# Sequential mutation of a 64-residue minibinder against a bacterial pyrophosphokinase

The target was 2-amino-4-hydroxy-6-hydroxymethyldihydropteridine pyrophosphokinase from Bacteroidota. Structures and changes in binding alike were computed, not measured.

Target sequence: MVVQHKGYLLIGTNLGSRLENIRAATGAIRTFLGHVQHQSHIYETAAWGKTHQADFLNQAISIETHCTALETLHQIKQIEYLLGRKQDERWGPRVIDIDILLFDSINLESPLLTIPHAHMGSRRFVLEPLAEIAPDVIHPVTGRTIAEMLEDCTDKSKVTRLETAYQF

Starting design: MTYDDLSDEDKGLGDEFFPKFYLDDYFRHFRGENSEDTTQEEISSFLNKLWELFKDWIKKKKAQ

Computed backbone of the complex, before any changes:
Amino acid sequence: MVVQHKGYLLIGTNLGSRLENIRAATGAIRTFLGHVQHQSHIYETAAWGKTHQADFLNQAISIETHCTALETLHQIKQIEYLLGRKQDERWGPRVIDIDILLFDSINLESPLLTIPHAHMGSRRFVLEPLAEIAPDVIHPVTGRTIAEMLEDCTDKSKVTRLETAYQF
Amino acid sequence: MTYDDLSDEDKGLGDEFFPKFYLDDYFRHFRGENSEDTTQEEISSFLNKLWELFKDWIKKKKAQ
């Protein structure tokens, strides 16, 4: 019997060749984590707060994996290290961020890993791409679908769907 | 305080720490018994221990 898990990830980047970074991350995810079932369009949002950097690109993906949630976190950190090491100063910001949004129906809280992802319900740049690929998935803490959470989201940030090719 | 609250510098140290240290501690922590039945409480306990080890790693690296 093969145990399969369903994960929803958000890939984000605002440094360097942003589309190439997403492509590299997706390739690494296929290699180290498992089958990528669905990929959202790529969404662009303004850089937040005190930063003057390029706009963020975000994409939600769903995966099927034999990795547990802990193994998934481990592989994500390895992927971020490999991609960041090639393009970054030792102490600089990371080129790519990969977040676990949902993993099966688990509810886990800790300083290193919170699933469902903290703040996802208040961030339009998370909910827009996630609702594209998983509108009917139930958030295990709120009991609401992702589509309902997006409808109720009060984040007024502009999130623009890019129409370029997003299948990597 | 959580990982997401860390500075970019400290997250950069995490990029070095977690691929190397997390794997070793993961195998030691979950080896032997039936890891498929690990409870959420056991996972949280491991993650809290790893968080403390990571904070010590940051302190050591900044002292160099």
């Amino acid at each position: 019997m093969v145990v399969q898990h369903k994960g929803y990830l958000l890939i984000g980047t605002n440094l360097g060749s942003r589309l190439e970074n997403i492509r590299a991350a997706t390739g690494a995810i296929r290699t180290f984590l498992g089958h990528v079932q669905h990929q959202s369009h790529i969404y662009e949002t303004a850089a937040w707060g005190k930063t003057h950097q390029a706009d963020f690109l975000n994409q939600a993906i769903s995966i099927e994996t034999h990795c547990t949630a802990l193994e998934t976190l481990h592989q994500i950190k390895q992927i971020e290290y490999l991609l960041g090491r090639k393009q970054d100063e030792r102490w600089g910001p990371r080129v790519i961020d990969i977040d676990i949004l949902l993993f099966d129906s688990i509810n886990l809280e800790s300083p290193l890993l919170t699933i469902p992802h903290a703040h996802m319900g208040s961030r339009r740049f998370v909910l827009e791409p996630l609702a594209e690929i998983a509108p009917d998935v139930i958030h295990p803490v709120t009991g609401r679908t992702i589509a309902e959470m997006l409808e109720d989201c009060t984040d007024k940030s502009k999130v623009t769907r890019l129409e370029t090719a997003y299948q990597f | 305080m959580t990982y997401d609250d860390l500075s970019d510098e400290d997250k950069g140290l995490g990029d070095e720490f977690f691929p190397k240290f997390y794997l070793d501690d993961y195998f030691r922590h979950f080896r032997g018994e039936n890891s498929e039945d690990t409870t959420q409480e056991e996972i949280s306990s491991f993650l809290n221990k790893l968080w403390e080890l990571f904070k010590d790693w940051i302190k050591k690296k900044k002292a160099q």

1. The first mutant carried a single mutation, P19V, and its predicted binding was stronger than that of the starting design. Position 19 lay in helix 1 of the binder, where P19 had touched the target's Q78 and Y81. V19 kept only Y81, while the binder's Y3 gained a hydrogen bond to the target's K77. The direct contacts at position 19 therefore did not explain the gain; valine may simply have suited a helix better than proline. P19V was carried forward.

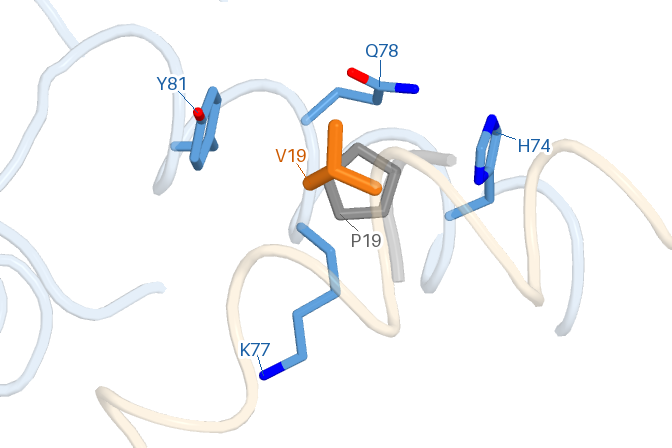
Close-up of P19V, with the old side chain in gray, the new one in orange and the target's H74, K77, Q78 and Y81 in blue. Each close-up shows one of several predicted models, with close polar atoms joined by dashes; the text counts only contacts that most of the models share.

2. The second mutant combined F18E and D24E, in helices 1 and 2, with W51F in helix 3. It was predicted to destabilize the complex severely, and the P19V design was retained. F18 had lain against the target's K77 and L112, and W51 against P111 and L112, whereas D24 had made no steady contact. The mutant gave no reliable binding pose, so its contacts could not be compared. A charged glutamate was probably a poor substitute for phenylalanine beside L112, but the three mutations were not separated.

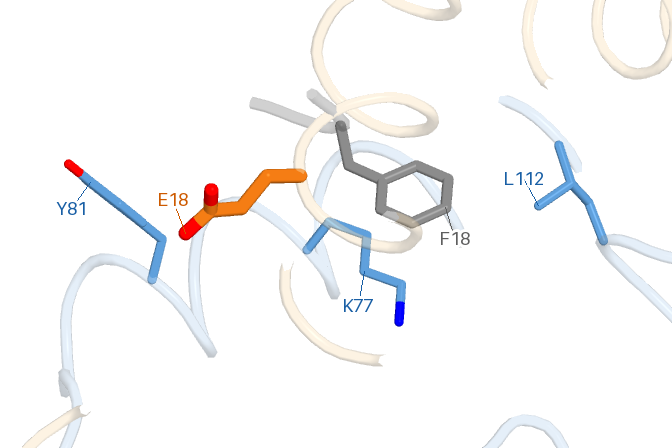
Close-up of F18E, laid onto the earlier design's pose, with the target's K77, Y81 and L112.

3. D15Y in helix 1 was joined by Q40D and S44T in helix 3, and this mutant ranked higher than the best design so far. D15 had formed a salt bridge with the target's R94 and touched Y81. Y15 gave up that salt bridge but spread over K77, E80, Y81, W91 and R94, with a hydrogen bond to E80. T44 lightly touched L108 and E109, while D40 had no steady contact. The larger aromatic side chain plausibly helped by covering more of the target, though the gain belonged to the set. All three mutations were kept.

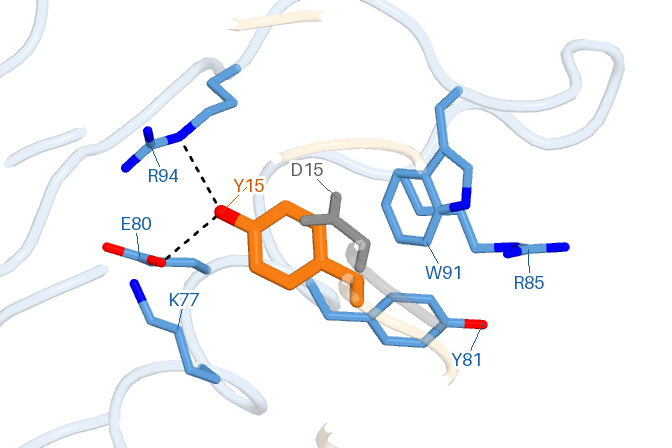
Close-up of D15Y, with the target's K77, E80, Y81, R85, W91 and R94.

4. H29K, a single mutation in helix 2, left predicted binding about the same, and it was not adopted. Neither H29 nor K29 made a steady contact with the target. The only change noted was elsewhere, where the binder's L23 lost its contact with the target's H74. Position 29 probably lay too far from the target for the added charge to matter much.

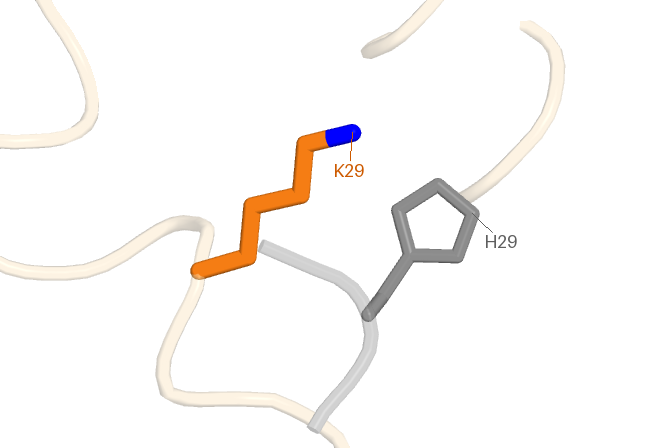
Close-up of H29K, with the old binder laid onto the new pose and no target residue close enough to be drawn.

5. Y15I was tested alone in helix 1, and predicted binding was weaker than in the best design so far, which still carried Y15. I15 held on to the target's Y81 and R94 but lost K77, E80 and W91, along with the hydrogen bond to E80. A new hydrogen bond from the binder's D5 to the target's H119 did not make up the difference. Isoleucine is smaller than tyrosine and its side chain cannot hydrogen-bond, which probably accounted for the loss in this background.

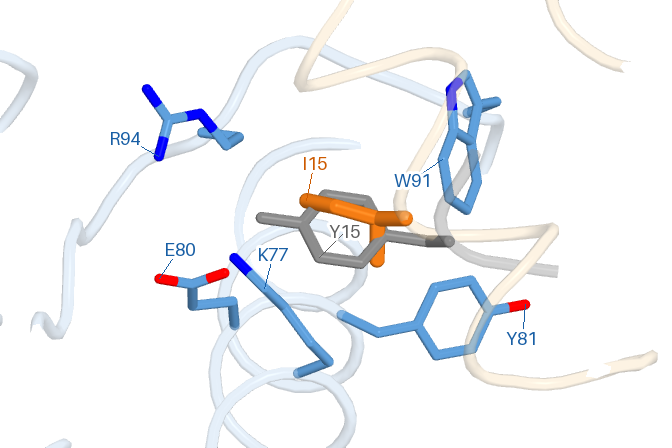
Close-up of Y15I, with the target's K77, E80, Y81, W91 and R94.

6. The next mutant held T2N and Y3W in the N-terminal loop and Y22P in the loop between helices 1 and 2. It was predicted to stabilize the complex, and it became the best design so far. N2 stayed against the target's P111. W3 kept K77 and the backbone pairing with P111, but lost the side-chain hydrogen bond to K77 and the contact with L112. P22 lost every steady contact that Y22 had made with L70, L73 and H74. Meanwhile, the binder's F18 reached L73 and H74. Proline's rigidity may have suited the loop, but the contacts did not settle the cause.

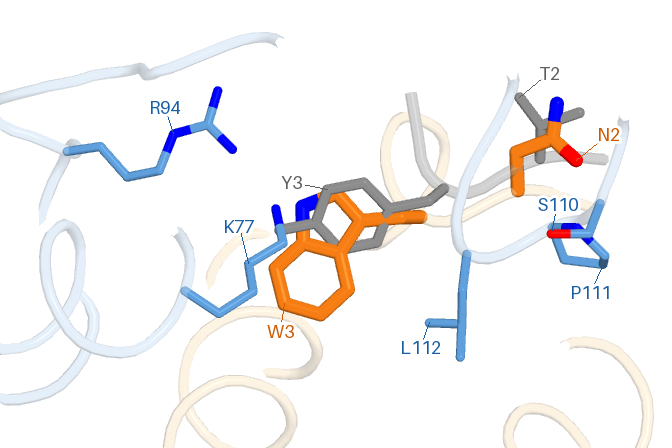
Close-up of Y3W and T2N, with the target's K77, R94, S110, P111 and L112.

7. Y15F in helix 1 was combined with F46L and L47D in helix 3, and the mutant ranked far lower. The best design so far was unchanged. L47 had sat among the target's L70, L108, S110 and L113, with F46 also against L70; Y15 had held its hydrogen bond to E80. No dependable pose emerged for the mutant. Placing the charge of aspartate among leucines was the likeliest source of trouble, although the other two mutations could have contributed.

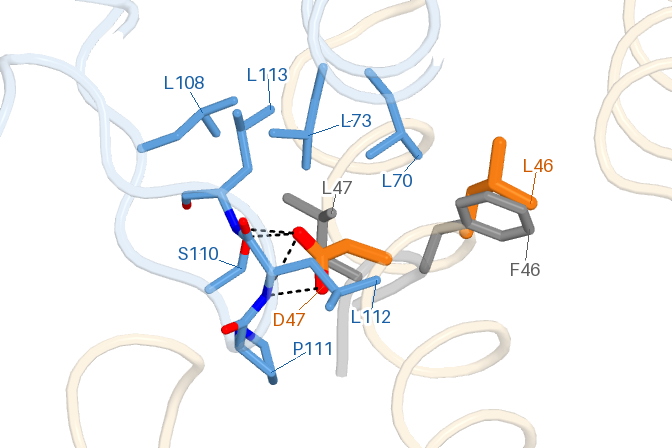
Close-up of L47D and F46L, with the target's L70, L73, L108, S110, P111, L112 and L113.

8. E16I in helix 1, F27S in helix 2 and L50M in helix 3 together gave weaker predicted binding, so none was carried forward. S27 lost the contact that F27 had made with the target's H74. I16 only grazed Y81, and M50 met L112 as lightly as L50 had. Serine, small and polar, probably could not replace the aromatic ring of phenylalanine, but the mutant did not isolate that effect.

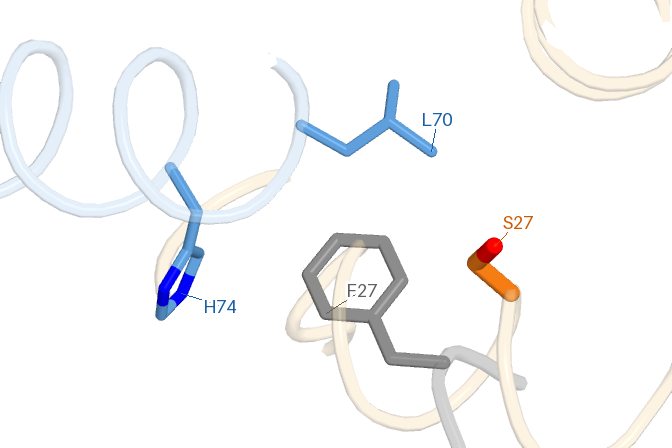
Close-up of F27S, with the target's L70 and H74.

9. N2R in the N-terminal loop, E16M in helix 1 and L50W in helix 3 formed a mutant predicted to destabilize the complex severely. It was set aside. New contacts did appear: M16 with the target's W91 and W50 with L112. However, the whole pose shifted. R2 lost P111, while W3 lost both K77 and its backbone pairing with P111. The bulk of tryptophan at position 50 may have pushed the binder out of place, but the shift could not be assigned to one mutation.

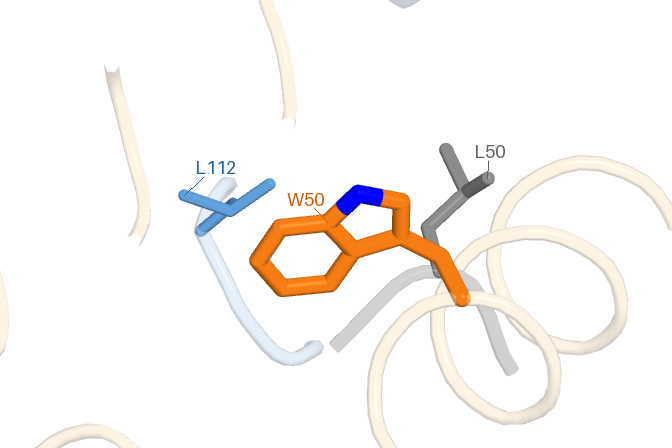
Close-up of L50W, with the target's L112.

10. Y15I returned, now with T38A in the loop before helix 3 and S45D and F54M within that helix. This mutant ranked higher than the best design so far and replaced it. I15 lost the hydrogen bond to the target's E80 but still touched K77, E80, Y81 and R94. M54 gained a contact with L112 that F54 had lacked, whereas A38 and D45 made no steady contact. The binder's R31 lost a salt bridge with the target's E71. Methionine's flexible, nonpolar side chain may have helped at L112. Since Y15I alone had weakened predicted binding earlier, the gain could not be credited to it.

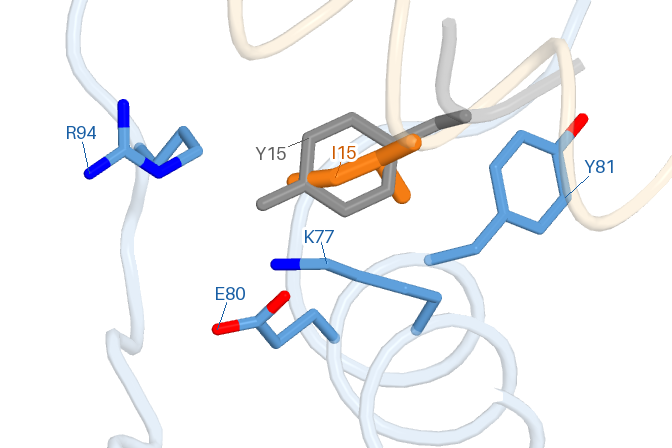
Close-up of Y15I, with the target's K77, E80, Y81 and R94.

11. D4Y in the N-terminal loop, F18Y and K20F in helix 1, and L47K in helix 3 were introduced together. Predicted binding was far weaker, and the previous design stood. F18 had touched the target's L73, H74, K77 and L112, and L47 had touched L70, S110, L112 and L113. D4 and K20 had made only slight contacts. The mutant had no trustworthy pose to compare. The charge of lysine was probably unfavorable among the leucines around position 47, though four mutations were involved.

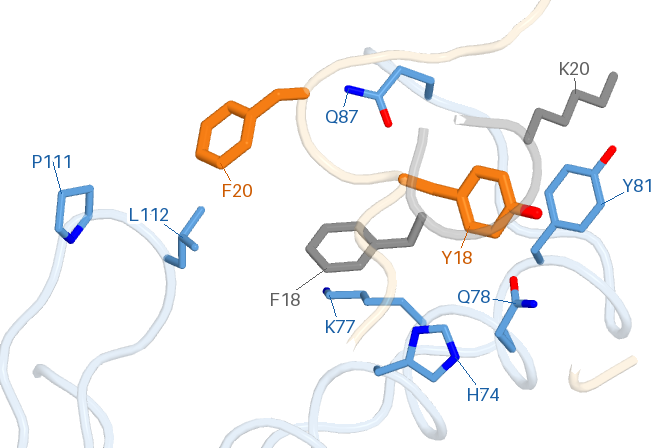
Close-up of F18Y and K20F, with the target's H74, K77, Q78, Y81, Q87, P111 and L112.

12. F18I in helix 1 was paired with N48K and L50M in helix 3, and the mutant was predicted to stabilize the complex. All three mutations were carried forward. I18 kept its backbone hydrogen bond to the target's H74 and its contact with K77, but lost L73 and L112. K48 lightly touched E109, S110 and P111, and M50 touched L112 less than L50 had. Elsewhere, the binder's D24 gained a hydrogen bond to the target's T68, and P22 reached H74. The positive charge of K48 near E109 may have helped, but no single mutation could be credited.

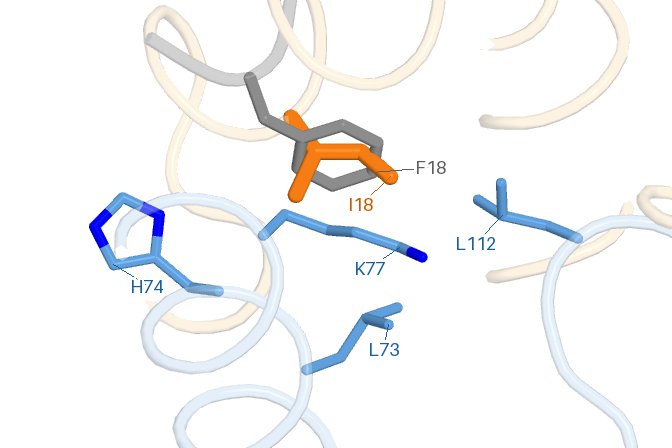
Close-up of F18I, with the target's L73, H74, K77 and L112.

13. E9P and I15E in helix 1, with L47R in helix 3, made a mutant that ranked far lower than the best design so far. That design was retained. E9 had rested on the target's W91, I15 on K77, Y81 and R94, and L47 on L70, S110, L112 and L113. The new side chains could not be placed with confidence. Arginine probably brought an unwelcome charge to the nonpolar surroundings of position 47, but its share of the loss remained unknown.

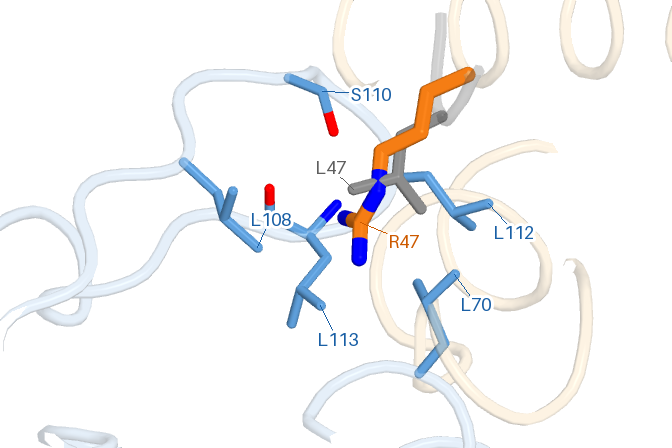
Close-up of L47R, laid onto the earlier design's pose, with the target's L70, L108, S110, L112 and L113.

14. F27L in helix 2 was combined with I43M, T44V and K48S in helix 3. The mutant was predicted to destabilize the complex severely, and nothing was adopted. Yet L27 still touched the target's L70, M43 still touched L70 and L108, and V44 settled more firmly on L108. S48 lost the slight contact with E109, and D24 lost its hydrogen bond to T68. Losing the positive charge near E109 may have contributed, but these contacts did not explain so large a fall.

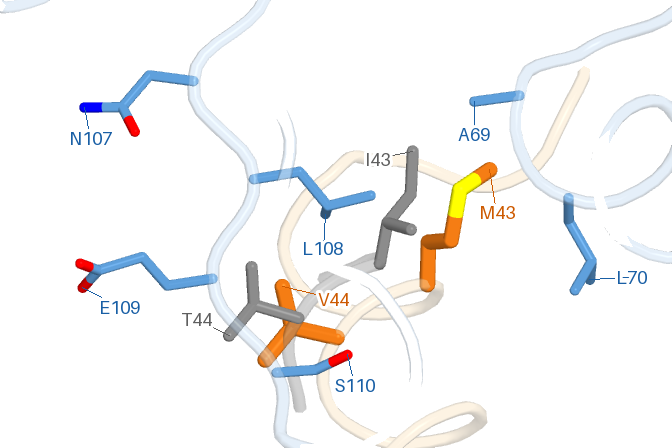
Close-up of I43M and T44V, with the target's A69, L70, N107, L108, E109 and S110.

15. L23R in helix 2, E36I in the loop after it and K48W in helix 3 gave far weaker predicted binding, and the best design so far was kept. I36 lost the hydrogen bond that E36 had made to the target's H5, together with contacts to V3 and T68. R23 only grazed E71, H74 and Q75, while W48 lay more firmly against S110 and P111. Isoleucine's inability to replace a polar hydrogen bond was a likely factor, though not an isolated one.

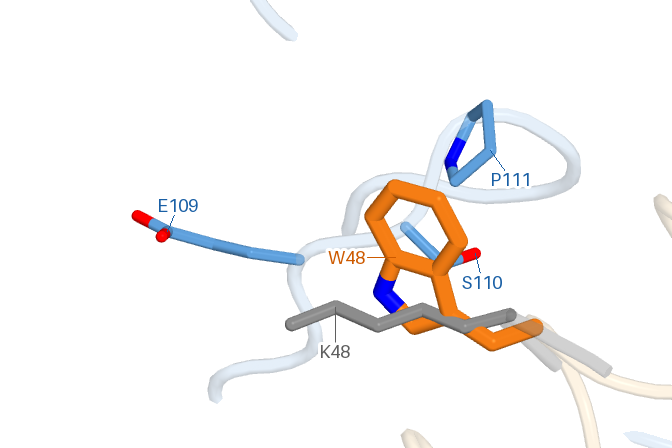
Close-up of K48W, with the target's E109, S110 and P111.

16. L13K in helix 1 joined F46L and L47P in helix 3, and this mutant ranked far lower. It was not carried forward. L46 preserved the contact with the target's L70, but P47 kept only L70 and lost S110, L112 and L113. K13 still brushed W91. Proline is poorly suited to the interior of a helix, so L47P may have disturbed helix 3 as well as reducing contact; the mutant could not separate these effects from the other mutations.

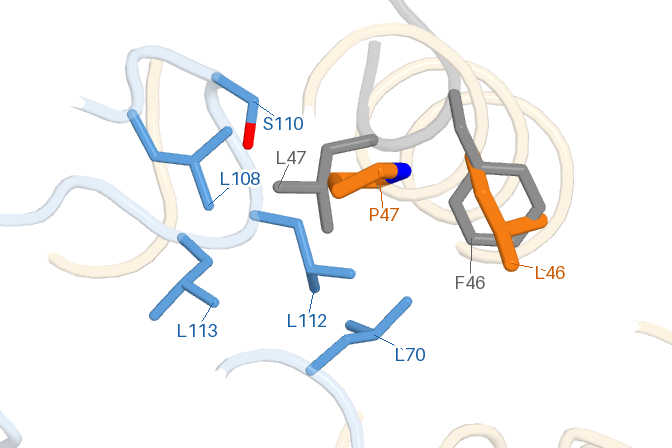
Close-up of L47P and F46L, with the target's L70, L108, S110, L112 and L113.

17. I15K and I18T in helix 1, together with F46M in helix 3, were predicted to destabilize the complex severely. The earlier design remained the best. K15 formed a salt bridge with the target's E80 and kept Y81, but lost K77 and R94. T18 made the same contacts as I18, including the backbone hydrogen bond to H74, whereas M46 lost L70. Repulsion between K15 and the positively charged K77 and R94 may have outweighed the new salt bridge.

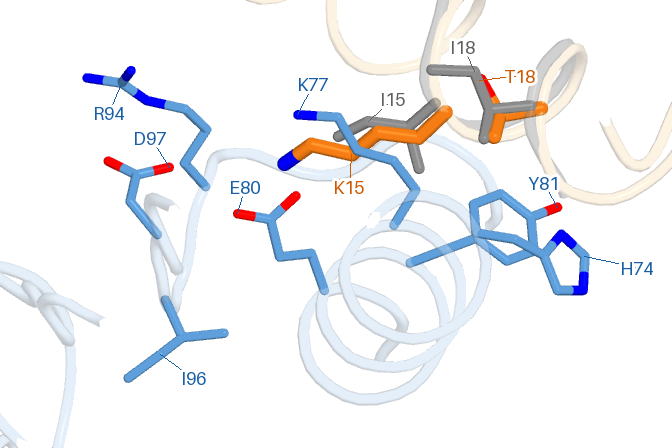
Close-up of I15K and I18T, with the target's H74, K77, E80, Y81, R94, I96 and D97.

18. D8E in helix 1, N34L in the loop after helix 2 and K48R in helix 3 produced far weaker predicted binding, and none was kept. Two polar contacts were gained: E8 formed a salt bridge with the target's R94, and R48 a hydrogen bond to the backbone of E109. In exchange, E8 left G92, D24 lost its hydrogen bond to T68, and E36 lost its own to H5. L34 exchanged slight contacts with T68 and E71 for one with L70. Nonpolar leucine may have suited this polar edge poorly, but the cause was not isolated.

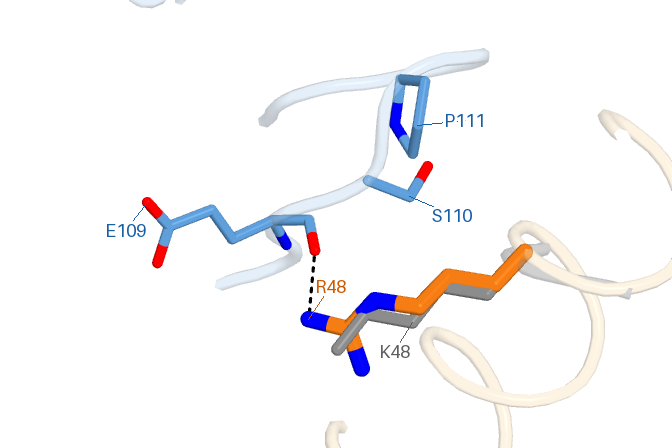
Close-up of K48R, with the target's E109, S110 and P111.

19. L47K was tested alone in helix 3, and the mutant ranked far lower than the best design so far, which therefore kept L47. That leucine had touched the target's L70, S110, L112 and L113, and with lysine in its place no convincing pose was found. Here the loss belonged to one mutation. The likely reason was that a charged side chain was poorly accommodated among three leucines.

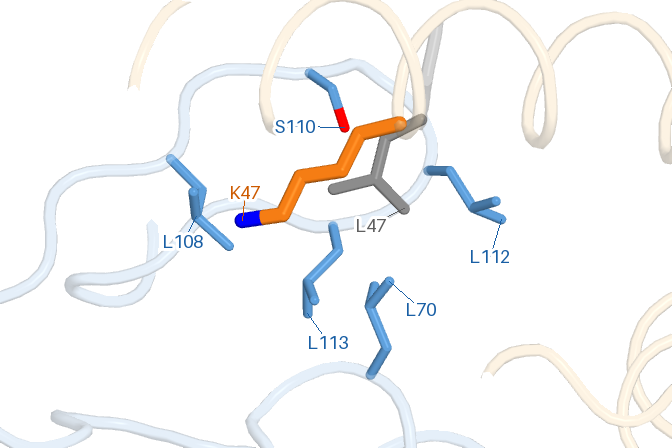
Close-up of L47K, laid onto the earlier design's pose, with the target's L70, L108, S110, L112 and L113.

The best design overall was the mutant from trial 12, which was predicted to bind far more strongly than the starting design, with a confidently modelled interface.

Final design: MNWDDLSDEDKGLGIEFIVKFPLDDYFRHFRGENSEDATDEEITDFLKKMWELMKDWIKKKKAQ

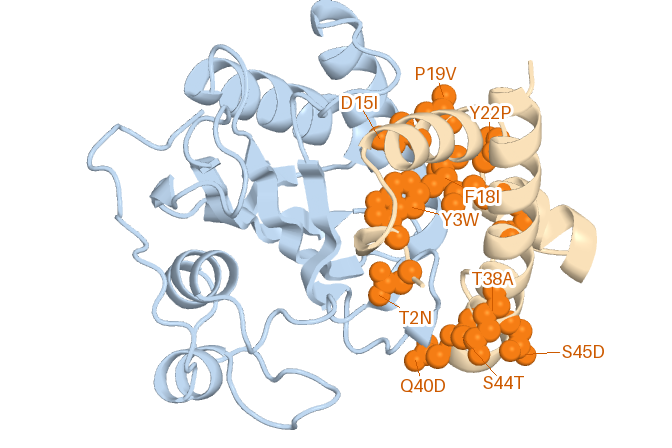
The whole final complex, with the target in pale blue, the binder in pale orange and the side chains that differ from the start as orange spheres.

The predictions favored a binder with a nonpolar core on helix 3. The clearest requirement was leucine at position 47, facing the target's L70, S110, L112 and L113: lysine alone was enough to undo the predicted complex, and mutants with aspartate, arginine or proline there also fell far. I43 and F46 supported this core at L70, and W51 covered P111 and L112. Their replacements were tested only in combination, so the need for those exact side chains was less certain.

On helix 1, position 15 needed a side chain that could lie across K77, Y81 and R94. Tyrosine outperformed isoleucine when tested alone, yet isoleucine belonged to the best design; glutamate and lysine appeared only in mutants that fell far. Isoleucine was also accepted at position 18, and valine at position 19 was favored on its own.

Polar side chains were favored at the edges, where they had partners: D24 with T68, E36 with H5, and possibly K48 near E109. In the N-terminal loop, W3 held K77 and paired through its backbone with P111. The predictions thus advised against placing charge in the leucine-lined core, proline within helix 3, or bulk that might shift the pose. They also warned that a new salt bridge or hydrogen bond did not guarantee stronger predicted binding.